Scientist: The target is the bacterial acyl-coenzyme A thioesterase PaaI, with this sequence: MEMEAQDPAQRLAERCVAAMLERDPASSGLGMRLLRVAPGEAELSMRIVPHMLNGHQNCHGGFIFTLADSAFACACNSFDRLTVGQSCTIHYIRPVTAGTVLTARARRLAEAGRSGIYDVLVLDEQEQVVATFRGQSRTVGGSMLGGE

The starting design is a 64-residue minibinder: GKMYEVILGLKRGNMPLPYERAKAKDEEEVEKVVKEFAEKYKDYEYEILVRRGARILEKYYKKQ

Predicted starting complex, target first:
């Protein structure tokens, strides 16, 4: 049905992540763009620009980490439950240079109680893996969209 | 093969957020979808992204 074309869980995910990103000058200041959100999933892009480069003309790992972390945060907060990152591990696989647009794809792998495990792949434009990231999330509160 | 994806974003706060998307099989369909989105959302501030896989190919903007 057209009235049900947007699943309530999908609409909730979109509202939660929109609320987060509206108040996120780090993501916008780095040129991140939300490409897709779904329950427990998010895709963000970021173009690598010269001020992100280290002395070897490669993107500094901190910017790659920030992109992956933002995708993780969007995915784990897509359920209208205040959720924080508790720990994460990143592995840097391939260097990138200015001009490259990176895409981070986050997805939930597992959930038990208040804990969630999320993978993020950071890909270049040829879909080669630039970094892998795994985050452990913890739900610490109730509705993030509540009127209070 | 990978399909093209055309993503219409409407501005919320400091960035466009996806509102509608469509798949397209070739560049001719991409052009048609882009024109359809531009007309459908002509009264909004928007961004239209065209991508294929992880490659972002084109961006189209309208500011208020």
């Amino acid at each position: 049905m057209e009235m049900e074309a947007q699943d309530p869980a999908q609409r909730l995910a979109e509202r939660c992540v929109a609320a987060m990103l509206e108040r996120d000058p780090a993501s916008s200041g780095l040129g991140m763009r939300l490409l897709r959100v779904a329950p427990g999933e998010a895709e963000l892009s970021m173009r690598i620009v010269p001020h992100m480069l280290n002395g070897h003309q490669n993107c500094h790992g901190g910017f790659i980490f920030t992109l992956a972390d933002s995708a993780f945060a969007c995915a784990c907060n897509s359920f209208d439950r205040l959720t924080v990152g508790q720990s994460c591990t990143i592995h840097y696989i391939r260097p990138v240079t200015a001009g490259t647009v990176l895409t981070a794809r986050a997805r939930r792998l597992a959930e038990a109680g208040r804990s969630g495990i999320y993978d993020v792949l950071v890909l270049d434009e040829q879909e080669q893996v630039v970094a892998t990231f795994r985050g452990q999330s913890r739900t610490v509160g109730g509705s993030m969209l509540g009127g209070e | 093969g990978k399909m093209y994806e055309v993503i219409l974003g409407l501005k919320r706060g400091n960035m466009p957020l996806p509102y509608e998307r469509a798949k397209a099989k070739d560049e001719e369909e991409v052009e048609k979808v882009v024109k359809e989105f531009a007309e459908k959302y002509k009264d909004y501030e928007y961004e239209i992204l065209v991508r294929r896989g992880a490659r972002i190919l084109e961006k189209y903007y309208k500011k208020q």

How does it sit?

Colleague: Every structure here is computed, as is every verdict on whether binding strengthens, weakens or holds. The binder's second strand lies along the target: M15 meets target L21, S27 and S28, P16 meets R33, L17 nestles against A18, L21 and L34, and P18 covers L34 and L35. Binder R12, E47 and R51 form salt bridges with target E22, R33 and E43, respectively. In a binder loop, A54 hydrogen-bonds through its backbone to target E127.

Scientist: With that as the baseline, what does R12N/M15S do?

Colleague: It scores below the baseline and cannot be placed reliably on the target. Shorter polar side chains presumably give up the bridge to target E22 and the packing around target L21, but their effects are not separated here.

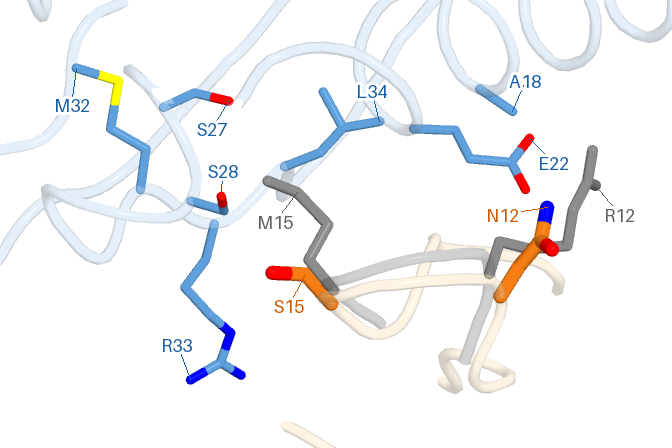
Binder R12N/M15S near target E22, S27 and S28, with old side chains gray, new ones orange and target residues blue. These views use one predicted model apiece and draw its polar contacts as dashes; a bond that most other predictions lack is treated as absent in the text.

Scientist: And R12K/P18E?

Colleague: Predicted affinity decreases sharply, and the binding mode becomes uncertain. Lysine keeps the positive charge that faced target E22. Glutamate puts a charge where proline covered target L34 and L35, a plausible but unproven cause.

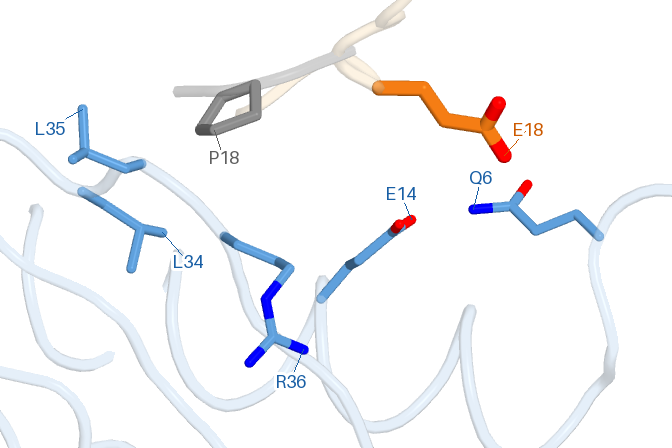
Binder P18E near target L34, L35 and R36, laid onto the baseline's pose.

Scientist: What about G53E/A54I in the loop?

Colleague: That variant is inferior by the score, with no dependable placement. Binder G53 only grazed target R105 and E127, while A54 rested against E127. An acid near that glutamate, or lost glycine flexibility, might disturb the loop.

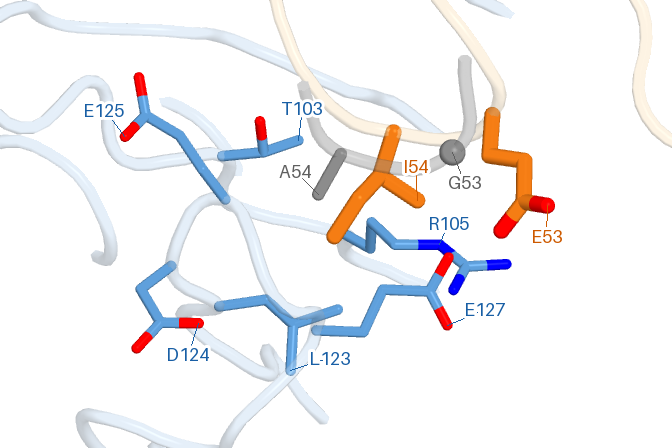
Binder G53E/A54I near target R105, E125 and E127.

Scientist: How does K2R/R12N fare?

Colleague: It is predicted to be tolerated, about level with the baseline. Binder N12 loses the bridge to target E22 and just brushes A18, while the previously unengaged position 2 gains a bridge to target E127. Binder M15 shifts from target L21 to M32. This casts suspicion on the earlier M15S, although R2 may be compensating here.

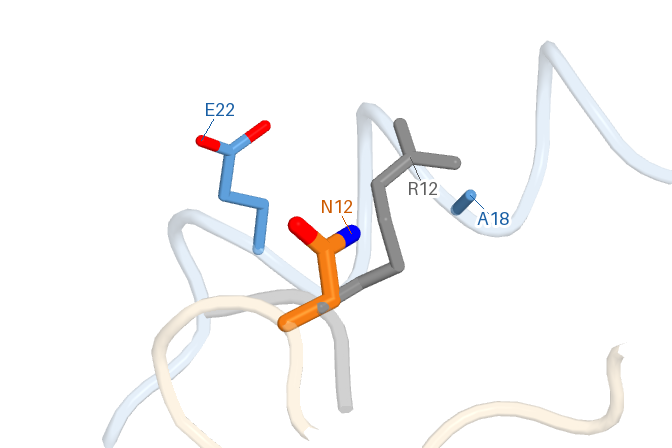
Binder R12N beside target A18 and E22.

Scientist: What happens with P18R/R55E?

Colleague: It scores far below the baseline, and its position is unresolved. Binder R18 would bring a positive charge to target L34 and L35, close to R36. Binder E55 would face target E125, which the arginine lightly touched. Either mismatch could be responsible.

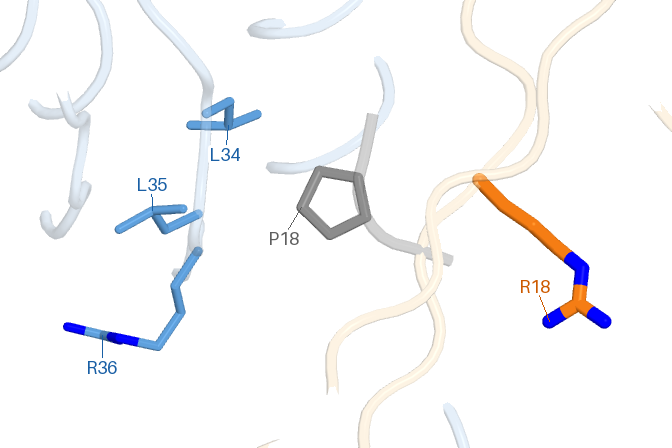
Binder P18R near target L34, L35 and R36, laid onto the baseline's pose.

Scientist: And R12M/E47R?

Colleague: The pair is predicted to destabilize the complex severely, leaving no trustworthy arrangement. Methionine cannot form the salt bridge to target E22, and binder R47 would confront target R33 with a like charge. Since losing the E22 bridge was tolerated once, I suspect the reversal more.

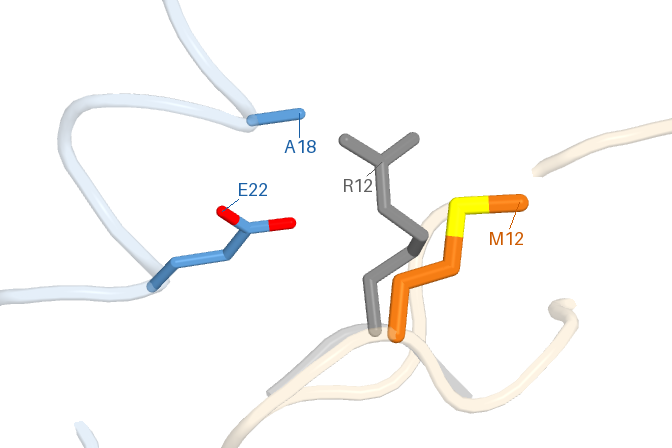
Binder R12M near target A18 and E22, laid onto the baseline's pose.

Scientist: What does A54H/R55A do?

Colleague: The score is essentially unchanged, so the baseline stays. Binder H54 keeps the backbone bond to target E127 and adds hydrogen bonds to E43, R105 and T103, while A55 settles against target E125. Binder P18 loses touch with target L35. A richer contact network need not improve the prediction.

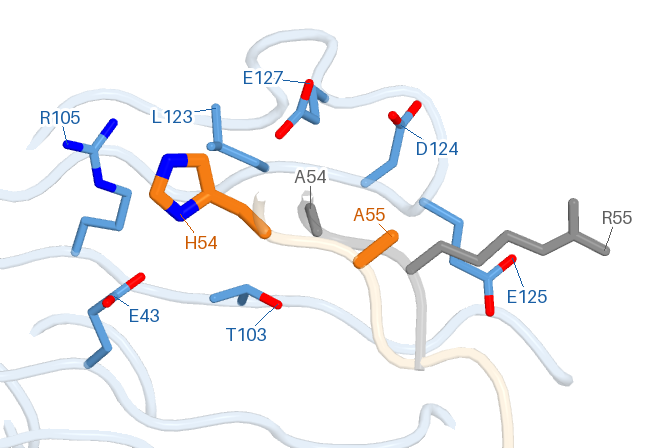
Binder A54H/R55A among target E43, T103, R105, E125 and E127.

Scientist: How about E47L/K59E?

Colleague: Predicted affinity increases greatly, and this becomes the baseline. Binder L47 trades its salt bridge with target R33 for packing against it, and position 59, previously without steady contact, takes over the bridge. Binder N14 also gains a backbone bond to target E22. An arginine offers both a hydrocarbon stem and a charged tip, so the pair may suit it well, though neither replacement is isolated.

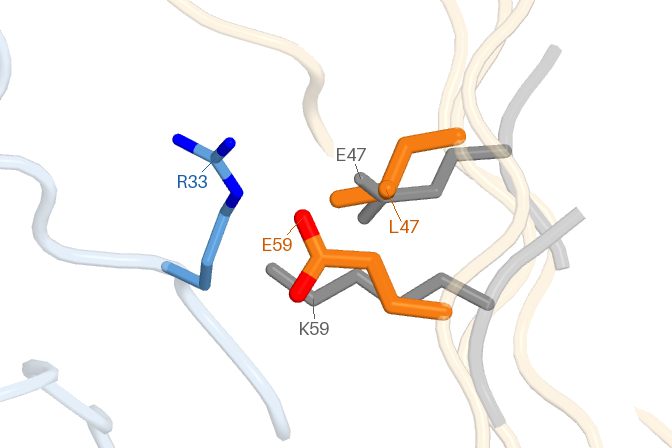
Binder E47L/K59E around target R33.

Scientist: From there, Y19F/E59R?

Colleague: It is far inferior by the score, with no credible docking. Binder Y19 had no steady contact, whereas E59 was bridged to target R33. Turning that attraction into repulsion is the likelier explanation.

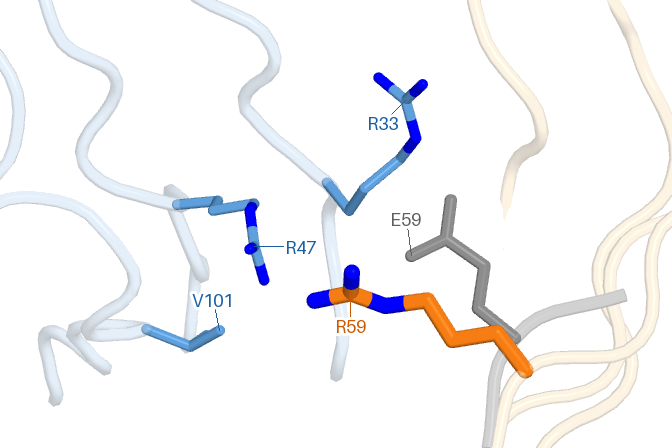
Binder E59R near target R33, R47 and V101.

Scientist: What about P18V alone?

Colleague: It is predicted to be damaging. Valine reaches target L35 as well as L34, but hydrogen bonds disappear elsewhere: binder N14 to target E22, binder R21 to target L35, and binder A54 to target T103. Those losses may outweigh the added packing.

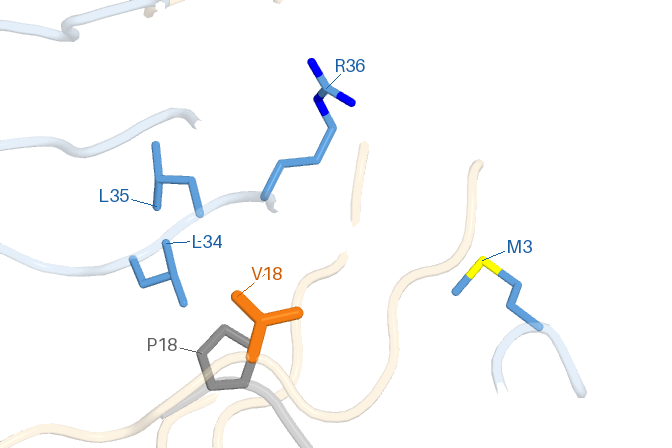
Binder P18V beside target L34, L35 and R36.

Scientist: And L17K/A54L?

Colleague: This scores below the baseline. Binder K17 gains a salt bridge to target E22 but abandons L21 and L34, which the leucine covered. Binder L54 spreads over target T103, L123, E125 and E127, yet loses the alanine's backbone bonds. Both replacements give something up, so either may contribute.

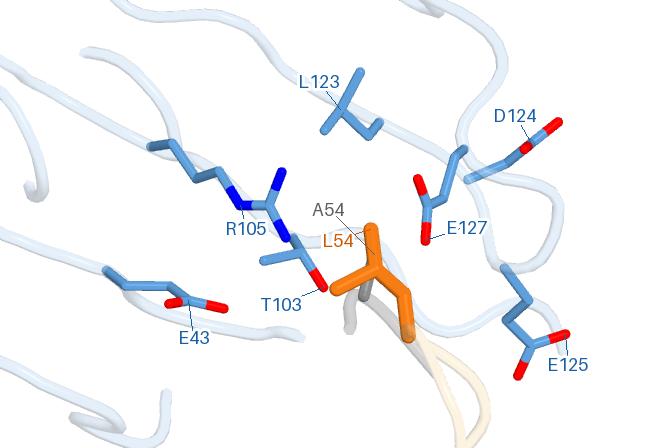
Binder A54L near target T103, L123, E125 and E127.

Scientist: What comes of P18K/G53K?

Colleague: Predicted affinity drops steeply, and the model cannot settle on a binding mode. A charge again replaces the proline against target L34. Binder K53 also removes a flexible glycine near target R105 and E127, so the cause is ambiguous.

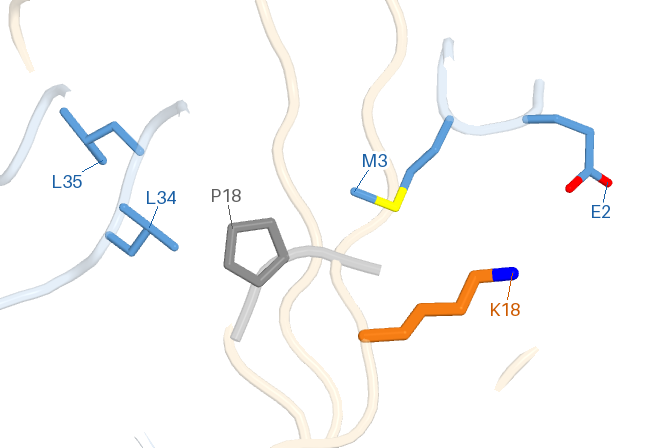
Binder P18K near target L34 and L35, laid onto the baseline's pose.

Scientist: How does K2Y/L49W compare?

Colleague: It is predicted to be highly damaging. In this baseline, binder K2 bridges to target E127, while tyrosine finds no steady partner. Binder W49 leans on target R33, where leucine only skimmed R33 and L35. The lost bridge or the ring's bulk may matter, but the contacts hardly explain so large a fall.

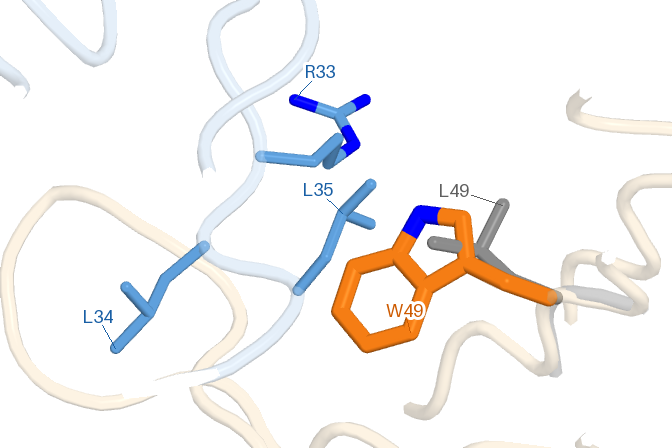
Binder L49W beside target R33, L34 and L35.

Scientist: And P18Q/A54K?

Colleague: It scores well below the baseline, with its placement in doubt. Glutamine puts a polar group against target L34, and lysine could disrupt the backbone bonds from binder position 54 to target T103 and E127. Polar residues at 18 have fared badly, though always alongside another replacement.

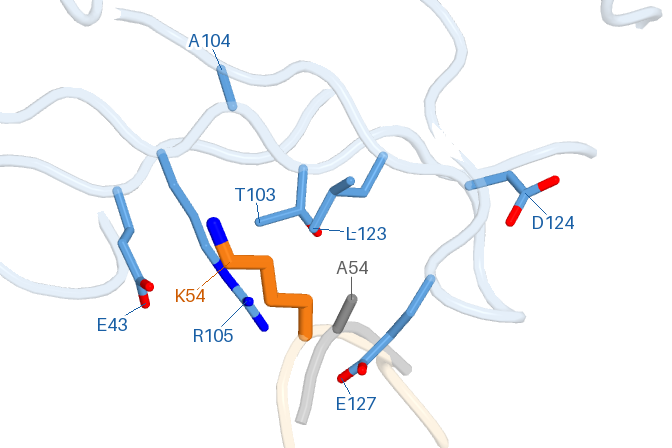
Binder A54K near target T103, R105 and E127, laid onto the baseline's pose.

Scientist: What about G9L/P18V?

Colleague: This variant is predicted to stabilize the complex and becomes the baseline. Binder L9 lightly contacts target R33, L34 and L35, where glycine had no steady contact. Binder V18 now forms a backbone-to-backbone hydrogen bond with target L34, as in strand pairing, and lies against L34, L35 and R36. Since P18V alone scored lower, G9L makes the difference in this setting, perhaps by supporting the strand next to it.

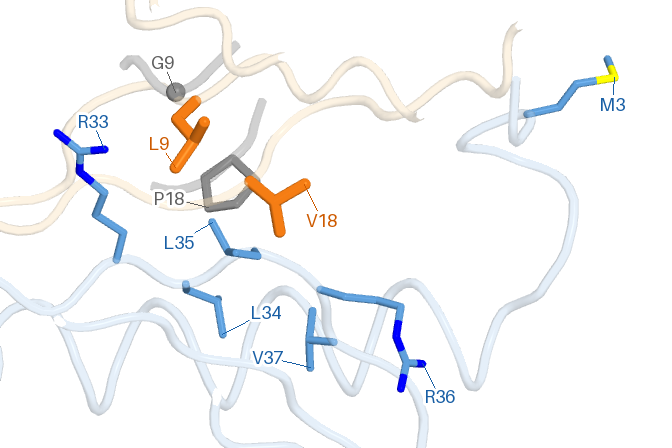
Binder G9L/P18V along target R33, L34, L35 and R36.

Scientist: What does E20P/I56R do?

Colleague: Predicted affinity decreases drastically, and no reliable complex emerges. Binder E20 and I56 made only glancing contact with target M1 and V101, respectively. Proline may distort the binder's second strand, or arginine may be unwelcome beside that valine.

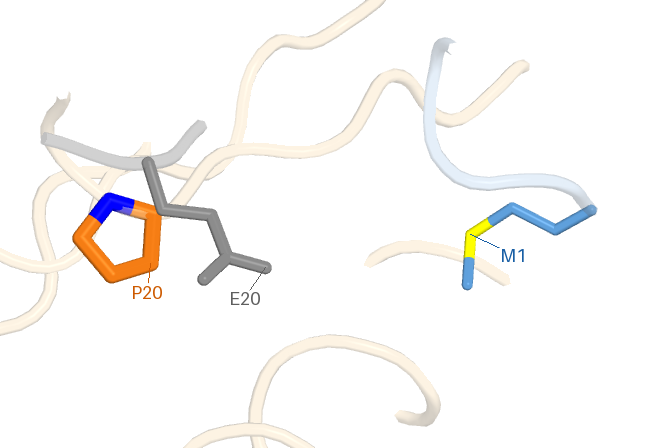
Binder E20P near target M1.

Scientist: And Y19N?

Colleague: It is superior by the score and is carried forward. Neither tyrosine nor asparagine contacts the target steadily, and binder R12 actually loses its packing against target E22. The contacts do not explain this gain.

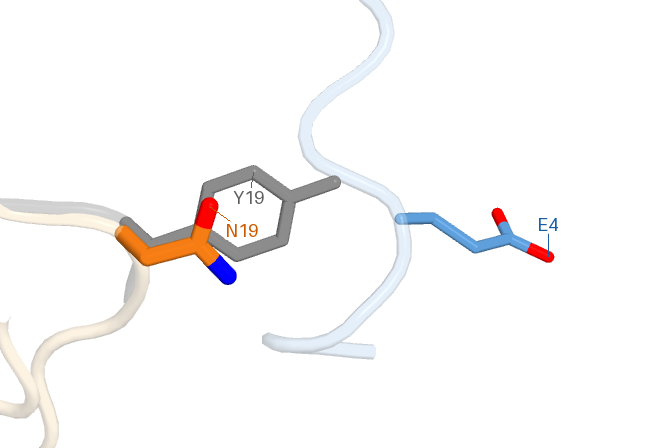
Binder Y19N with target E4 nearby.

Scientist: How does K11I/L47E fare?

Colleague: It is predicted to be advantageous and gives the new baseline. Restored binder E47 bridges to target R33 again, now with E59 present. Binder I11, like the lysine, makes no steady contact, but I7 now meets target L35, and L9 sits more firmly on R33 and L35. The bridge or a better-supported first strand could account for it. Evidently a good score does not require leucine at 47.

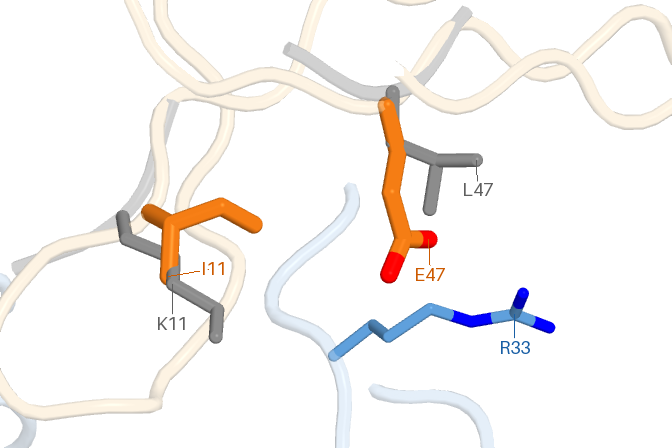
Binder K11I/L47E, with target R33 drawn.

Scientist: What about N19H/K23Q?

Colleague: The pair is predicted to be neutral, and the baseline stands. Binder H19 merely brushes target M3, and position 23 has no steady contact with either side chain, consistent with so little change.

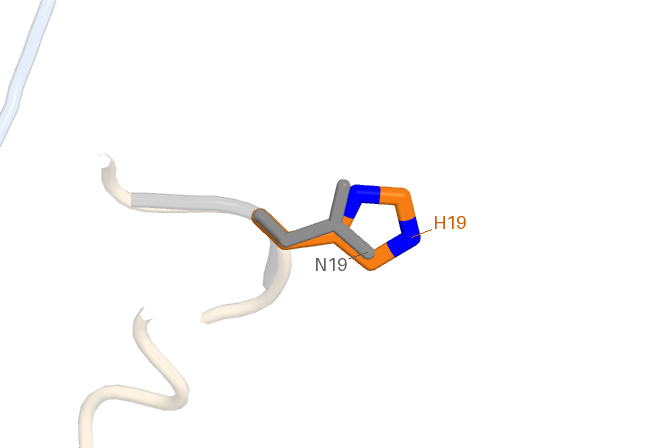
Binder N19H, with no target residue close enough to be drawn.

Scientist: Which design is best overall?

Colleague: The one carrying G9L/K11I/P18V/Y19N/K59E relative to the start, with E47 restored. It scores far above the starting design, and its interface is predicted with confidence.

Its sequence is: GKMYEVILLLIRGNMPLVNERAKAKDEEEVEKVVKEFAEKYKDYEYEILVRRGARILEEYYKKQ

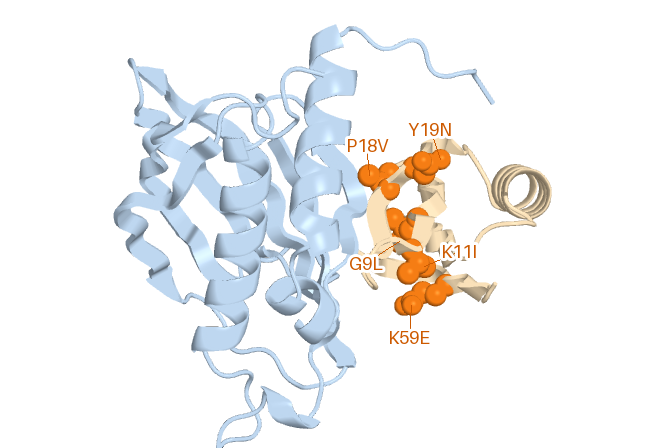
The whole final complex, with the target pale blue, the binder pale orange and side chains that differ from the start as orange spheres.

Scientist: So what does this target want from a binder?

Colleague: The predictions favor a nonpolar strand running beside target R33 to R36. Binder M15 and L17 cover the patch around target L21, while P16 and V18 make backbone bonds with target L34. Valine at 18 is favored in the company of L9, which joins I7 against target L35.

They also favor acids around target R33: binder E47 and E59 both bridge to it, and E59 reaches target R47 too. At the edges, binder R51 pairs with target E43, a small A54 bonds through its backbone to target E127, and I56 rests on target V101. Binder R12 lies against target E22 but appears more negotiable.

The predictions argue against arginine at binder 47 or 59, charged or polar residues at 18, giving up the hydrophobic side chains at 15 and 17, and proline at 20. These warnings come from paired replacements, so each remains an inference.